The target is a plasmid stabilization protein, or possibly one domain of it, from an unclassified member of Candidatus Omnitrophota.

Target sequence: MIQFLYKAKFKKLFLELSDQEKELVILADEEIRDYYVTGKASYGLRIKRLYSDKVEGEVFEARVSSSLRILWTKQKNEIIFALLGTHNDLQRFLKNL

The site was mostly helical. It offered hydrophobic side chains such as Phe14, Leu15 and Ile26, charged ones including Lys11, Lys22, Glu23, Glu30 and Arg33, and Tyr6 on a strand.

The starting binder was this nanobody: QVQLVESGGGLAQAGGSLRLSCAASGRTSDTKIMAWFRQPPGKEREFVAAGLFSIEITYYADSVKGRFTISRDNAKNTVYLQMNSLKPEDTAVYYCAAMRKVMSTRPEDAAYWGQGTQVTVSS

Backbone model:
Amino acid sequence: MIQFLYKAKFKKLFLELSDQEKELVILADEEIRDYYVTGKASYGLRIKRLYSDKVEGEVFEARVSSSLRILWTKQKNEIIFALLGTHNDLQRFLKNL
Amino acid sequence: QVQLVESGGGLAQAGGSLRLSCAASGRTSDTKIMAWFRQPPGKEREFVAAGLFSIEITYYADSVKGRFTISRDNAKNTVYLQMNSLKPEDTAVYYCAAMRKVMSTRPEDAAYWGQGTQVTVSS
């Protein structure tokens, strides 16, 4: 049974996006959730694993748009959407953990 | 096609609580953003609360912040409005809506409406 959770920082960043970006994040989030249910991911998501020795479990990013990425962590059956930002924002976040 | 059916309205005393329910049926892709509006006697329909539940975002009219809570039971495809610390000015017909536009508080951006449920708060 997979649980999907959302960090406060993710929600704050979402609310700061333009309306167009919000719609793209909603779509990407749905596709990521569907991926964990069906095992099929859309090619445009470009899901990538990121490595950090400071995070329990696995860390992933996916493409929301050309400049916007979504980051989540996975531990067992728990998926936590943690951040929105550029690839560099995500790398900076992981470095400063 | 989406059908919305409200329930849980009734009479409450000031300071009391009520919980409204909105059961949604039909195309679930059209119920991503769910909202409550209300129409007080002699006034236009006004925004109360809304949720984009897939990513756990909720937002409220200033007049109900801290007193009302919108929530959703995904298994039942049912949205709730918990109304605490009720005031006589909360008296209205409460409507459930499915919104077509992200973060909108305008009735014009609703794609579907329920029939409404009366809430009356006496002093």

It met the target with all three of its binding loops, CDR1, CDR2 and CDR3. Numbering runs sequentially along each chain and follows no antibody scheme. Each variant was made from, and compared with, the baseline, meaning the best design up to that point. Every structure and binding outcome described here was predicted by computer, not measured.

## Variant 1: L52Y

The binder's Leu52, in CDR2, rested against the target's Phe14 and Ile26. Replacing it with tyrosine had a negative predicted effect. No reliable pose emerged, but a rigid ring may fit this hydrophobic spot less well than a branched leucine.

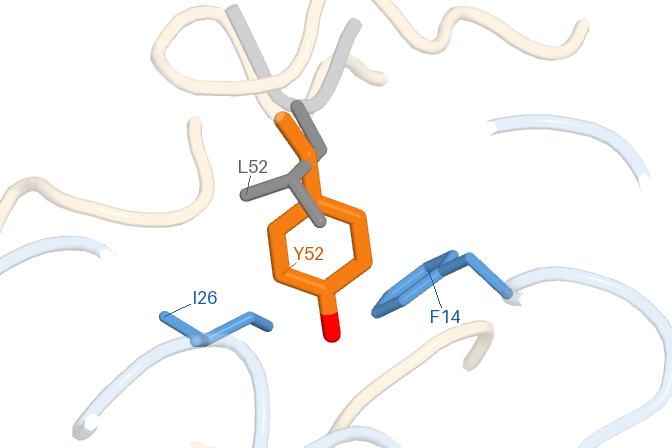
L52Y beside target Phe14 and Ile26, with the old side chain in gray, the new one in orange and target residues in blue. Dashes in these pictures mark polar contacts in a single prediction; some don't hold up in repeat predictions, and the text doesn't count them.

## Variant 2: L52F

Phenylalanine took the place of the same leucine, next to target Phe14 and Ile26. This variant scored far below the baseline and could not be placed with confidence. Ring bulk was again a plausible cause, though why phenylalanine fared worse than tyrosine remained unexplained.

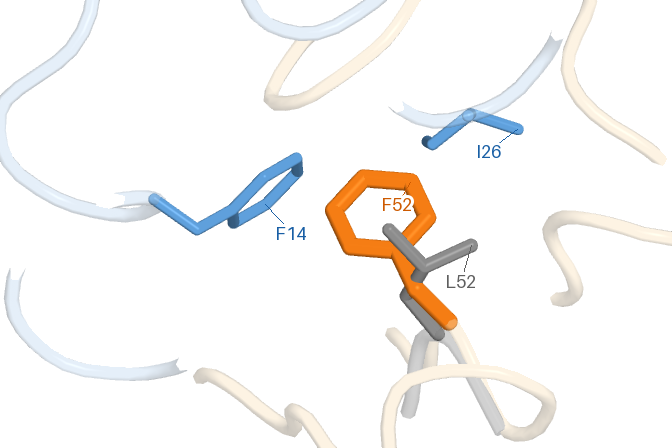
L52F with target Phe14 and Ile26.

## Variant 3: L52E and S54G

Leu52 became glutamate, while nearby Ser54, which had a backbone hydrogen bond to target Tyr6, became glycine. The modelled interaction got much weaker, and the pose was uncertain. A charge facing the target's hydrophobic Phe14 and Ile26 could have been costly, as could a looser loop.

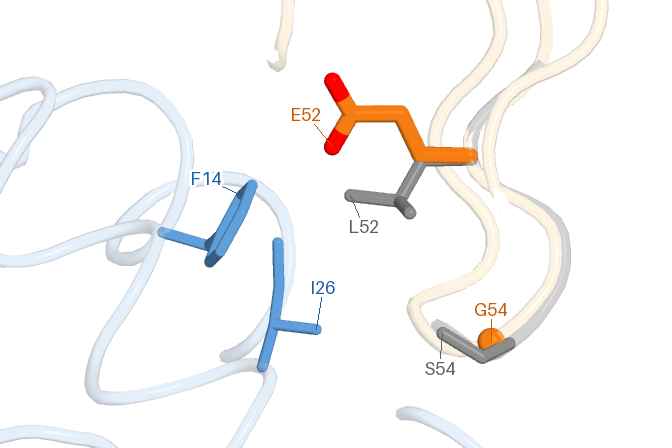
L52E and S54G laid onto the earlier design's pose, with target Phe14 and Ile26.

## Variant 4: S54F and M103Y

Aromatic residues replaced Ser54, the partner of target Tyr6, and Met103 in CDR3, which lay against target Leu15 and Lys22. The pair underperformed badly in silico. With no dependable pose, crowding by either ring was only a possible explanation.

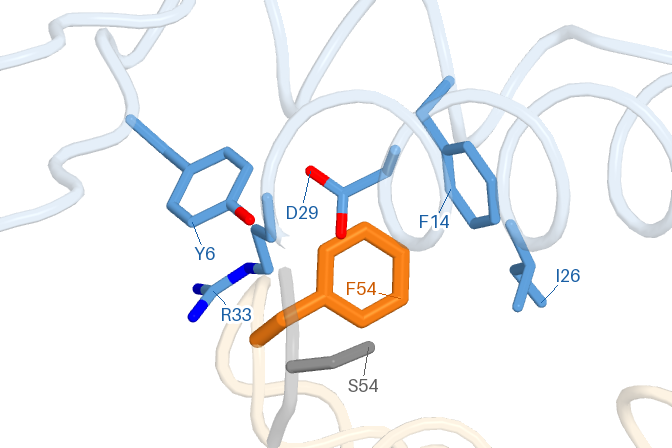
S54F with target Tyr6, Phe14, Ile26, Asp29 and Arg33.

## Variant 5: L52Y and I57K

Tyrosine returned at position 52, joined by lysine in place of Ile57, a CDR2 residue touching target Lys11, Phe14 and Leu15. The predicted effect was strongly negative, with no trustworthy pose. The loss exceeded that of L52Y alone, suggesting that lysine added harm, perhaps by bringing positive charge near the target's Lys11.

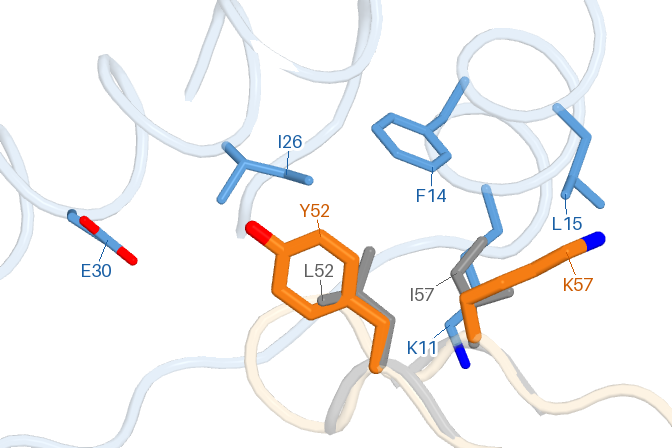
I57K and L52Y laid onto the earlier design's pose, with target Lys11, Phe14, Leu15, Ile26 and Glu30.

## Variant 6: T31I

Thr31 in CDR1 had no consistent contact with the target. With isoleucine there, the variant outperformed the starting design in silico and became the baseline. Ile31 made no lasting contact either, so the interface did not explain the gain. An effect on loop shape was one possibility.

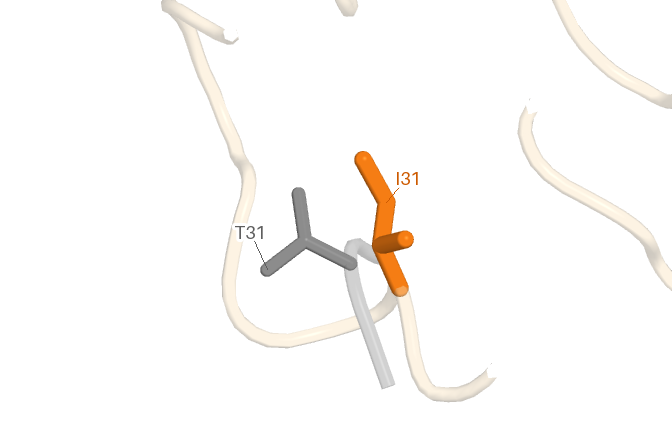
T31I, with no target residue close enough to be drawn.

## Variant 7: K32R and I33T

Also in CDR1, arginine replaced Lys32, which formed a salt bridge with target Glu30, and threonine replaced Ile33, which had no regular target partner. The modelled interaction got stronger, and both replacements were carried forward.

Arg32 kept the salt bridge and also leaned on target Ile26, while the binder's Met103 picked up target Phe14. Thr33 still made no stable contact. Arginine's longer reach and flat charged group may have helped, but neither replacement was tested alone.

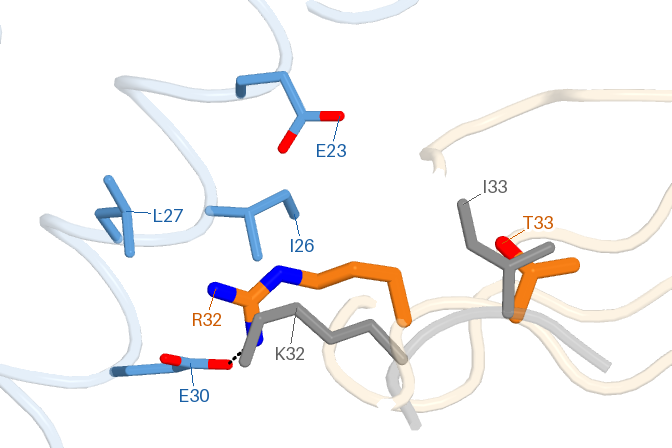
K32R and I33T with target Glu23, Ile26, Leu27 and Glu30.

## Variant 8: I55W and M103D

Ile55 in CDR2, nestled against target Tyr6, Phe14 and Ile26, became tryptophan. Met103, then touching target Phe14, Leu15 and Lys22, became aspartate. The variant scored far below the baseline and yielded no convincing pose. Excess bulk at 55 or a charge at 103 could each have disrupted hydrophobic packing.

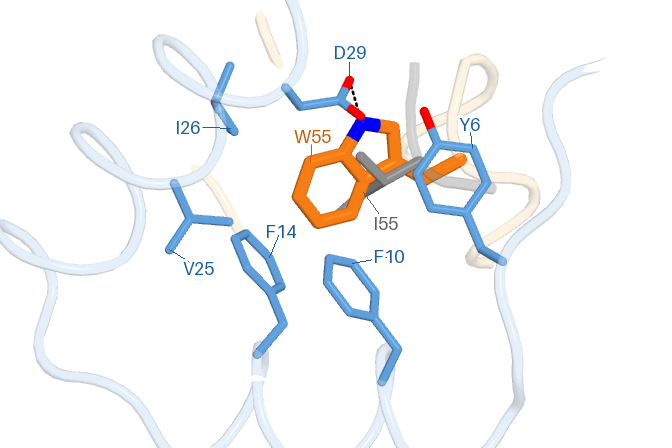
I55W with target Tyr6, Phe10, Phe14, Val25, Ile26 and Asp29.

## Variant 9: D30G and E56G

Glycines replaced two acidic binder residues. Asp30 in CDR1 had no persistent contact, whereas Glu56 in CDR2 touched target Tyr6 and held target Lys11 through a salt bridge and a backbone hydrogen bond. The predicted effect was positive, making this the new baseline.

Gly56 kept only the hydrogen bond, and Gly30 gained no partner. Salt bridges exposed to water often contribute little, and glycine may have let either loop settle more comfortably. The two contributions could not be separated.

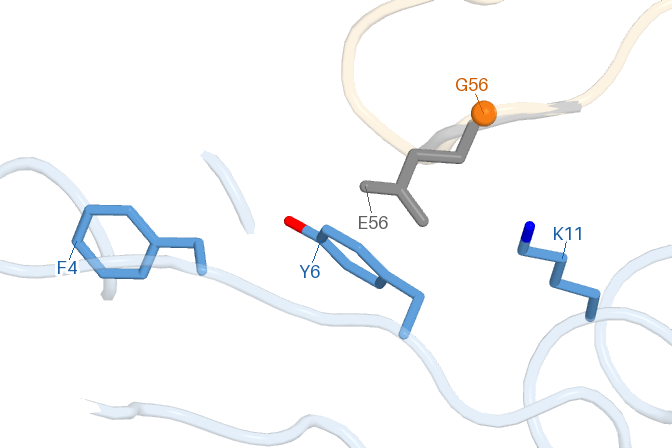
E56G with target Phe4, Tyr6 and Lys11.

## Variant 10: I31S and M103A

The binder's Ile31, still without a firm contact, became serine, and Met103, now resting on target Phe14 and Lys22, was trimmed to alanine. The modelled interaction weakened sharply. Ala103 only grazed Lys22, and Ser31 found no partner. Lost methionine packing was a likely cause, although position 31 had already mattered without any steady contact.

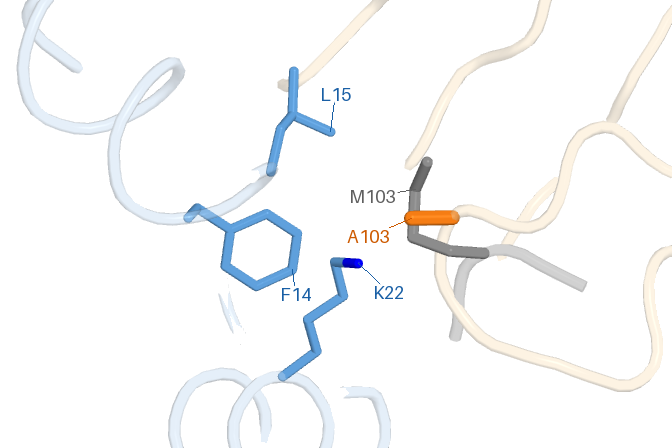
M103A with target Phe14, Leu15 and Lys22.

## Variant 11: L52M and I57L

Methionine replaced Leu52, on target Phe14 and Ile26, and leucine replaced Ile57, on target Lys11, Phe14 and Leu15. In silico, the variant underperformed by a wide margin, and its placement was unreliable. Both residues stayed hydrophobic, so exact shape probably mattered at one or both positions.

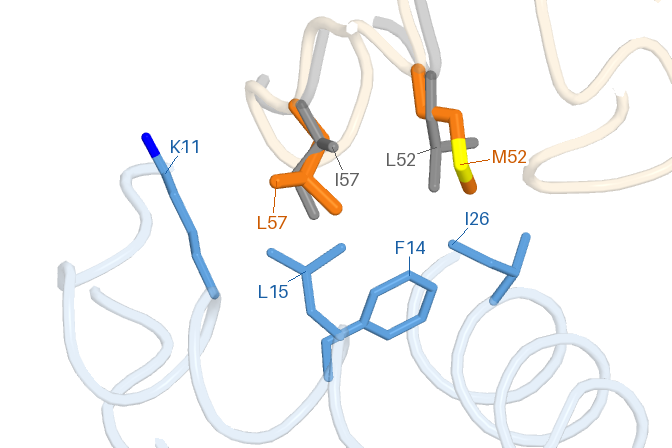
I57L and L52M with target Lys11, Phe14, Leu15 and Ile26.

## Variant 12: V102W and M103Q

Val102 in CDR3 sat against target Glu23 and Ile26, with a backbone hydrogen bond to Glu23. It became tryptophan, while Met103, on target Phe14 and Lys22, became glutamine. The result scored far below the baseline.

Trp102 spread across target Phe14, Asp19, Lys22, Glu23 and Ile26, and Gln103 met Leu15. However, the binder's Arg32 left target Ile26 and Glu30 for a salt bridge with Glu23, and its Leu52 lost target Phe14. The altered CDR3 may have gained its contacts by displacing the other loops.

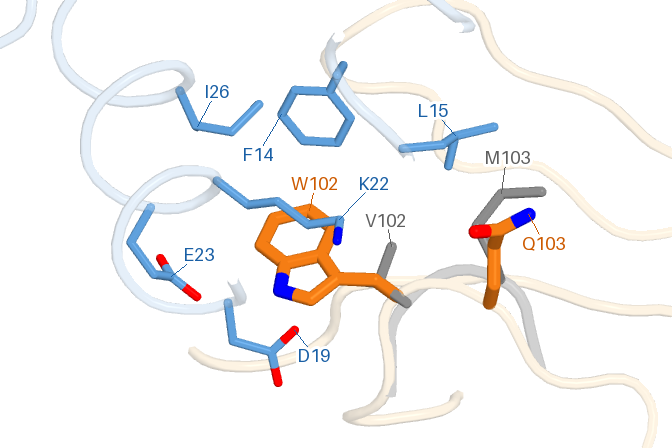
V102W and M103Q, with the old binder laid onto the new pose, beside target Phe14, Leu15, Asp19, Lys22, Glu23 and Ile26.

## Variant 13: S54W and G56Y

By this stage Ser54 only brushed target Tyr6, Ile26 and Arg33. It became tryptophan, and Gly56, hydrogen-bonded to target Lys11, became tyrosine. A large negative effect was predicted.

Trp54 packed against target Arg33 and made a backbone hydrogen bond to it, while Tyr56 touched target Tyr6 but lacked the Lys11 bond. In CDR3, Val102 lost target Ile26 and Met103 lost target Phe14. The new contacts apparently did not repay those losses.

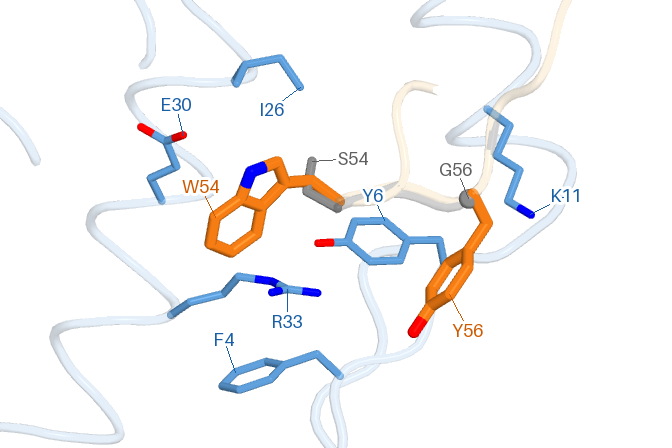
S54W and G56Y with target Phe4, Tyr6, Lys11, Ile26, Glu30 and Arg33.

## Variant 14: K101R and V102K

In CDR3, arginine replaced Lys101, which skimmed target Glu23, and lysine replaced Val102, which lay on target Glu23 and Ile26. The modelled interaction became far weaker, leaving no clear pose. Although lysine could in principle pair with Glu23, it may have been a poor substitute for compact valine. Arg101 could also have contributed.

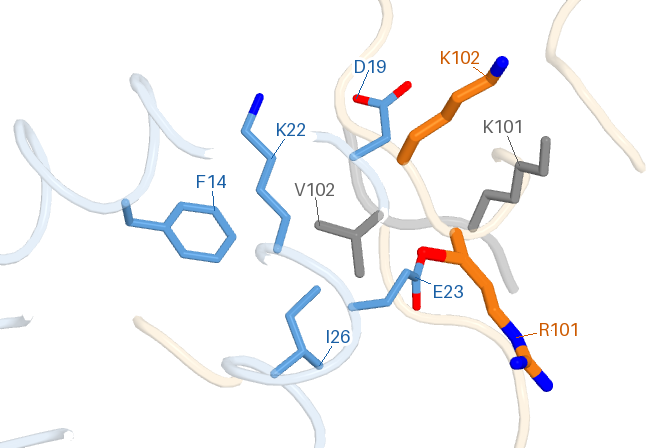
V102K and K101R with target Phe14, Asp19, Lys22, Glu23 and Ile26.

## Variant 15: I55F and G56L

Ile55, in contact with target Tyr6, Phe14 and Ile26, became phenylalanine, and Gly56, bonded to target Lys11, became leucine. This combination greatly underperformed in silico. No pose was credible enough to inspect, but either larger side chain might have crowded CDR2.

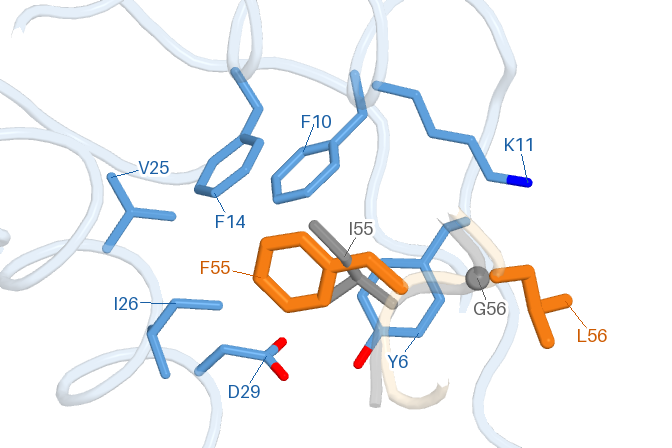
I55F and G56L with target Tyr6, Phe10, Lys11, Phe14, Val25, Ile26 and Asp29.

## Variant 16: G56R

Arginine alone replaced Gly56, whose contact was the backbone hydrogen bond to target Lys11. The variant scored far below the baseline. The bond survived, so the contacts did not account for the drop. Repulsion from Lys11 or the loss of glycine's backbone freedom may have been responsible.

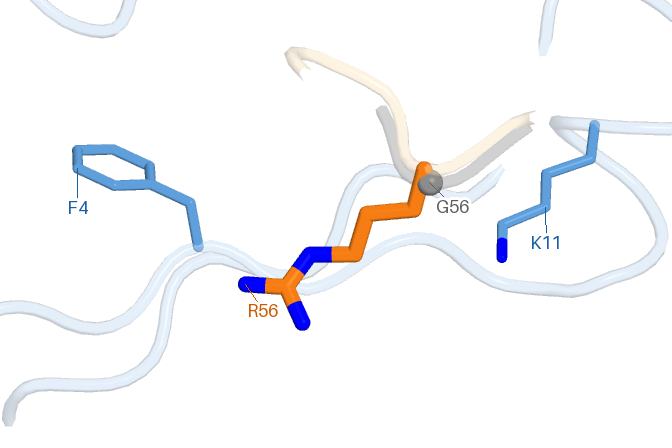
G56R with target Phe4 and Lys11.

## The final design and what the target wants

The best design overall was variant 9, carrying D30G, T31I, K32R, I33T and E56G. It far outperformed the starting nanobody in silico, and its interface was predicted with confidence.

Final sequence: QVQLVESGGGLAQAGGSLRLSCAASGRTSGIRTMAWFRQPPGKEREFVAAGLFSIGITYYADSVKGRFTISRDNAKNTVYLQMNSLKPEDTAVYYCAAMRKVMSTRPEDAAYWGQGTQVTVSS

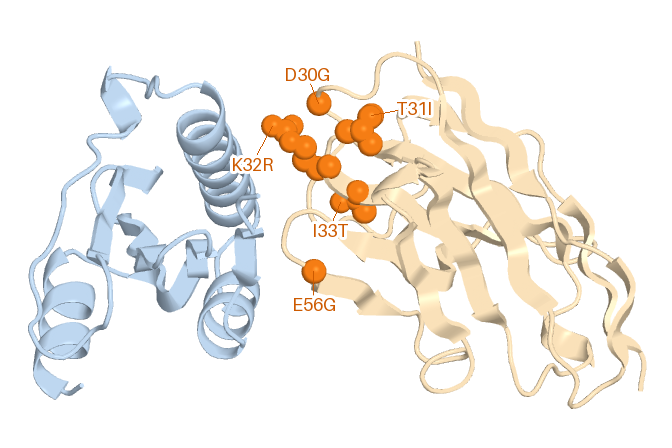
The final complex, with the target in pale blue, the binder in pale orange and side chains that differ from the start as orange spheres.

The predictions favor medium-sized, nonaromatic hydrophobic side chains around the target's Phe14 and Ile26. In CDR2, Leu52 and Ile55 covered both, with Ile55 also reaching target Tyr6, while Ile57 covered target Lys11, Phe14 and Leu15. In CDR3, Val102 met target Glu23 and Ile26, and Met103 met target Phe14 and Lys22. Every variant that altered any of these five binder residues scored below its baseline, though only position 52 was tested alone.

Around that core, the predictions favor arginine at binder position 32, pairing with target Glu30, and glycine at 56, keeping the backbone bond to target Lys11. These arrived with Thr33 and Gly30 respectively, so the credit is shared. Isoleucine at 31 helped on its own, without a steady contact.

The predictions argue against aromatic rings at 52 and arginine at 56. Paired replacements also cautioned against adding bulk at 54 or 56, and against charging, enlarging, shortening or reshaping the core residues. New contacts did not pay off in the models when existing packing on the target's Phe14 and Ile26 was lost.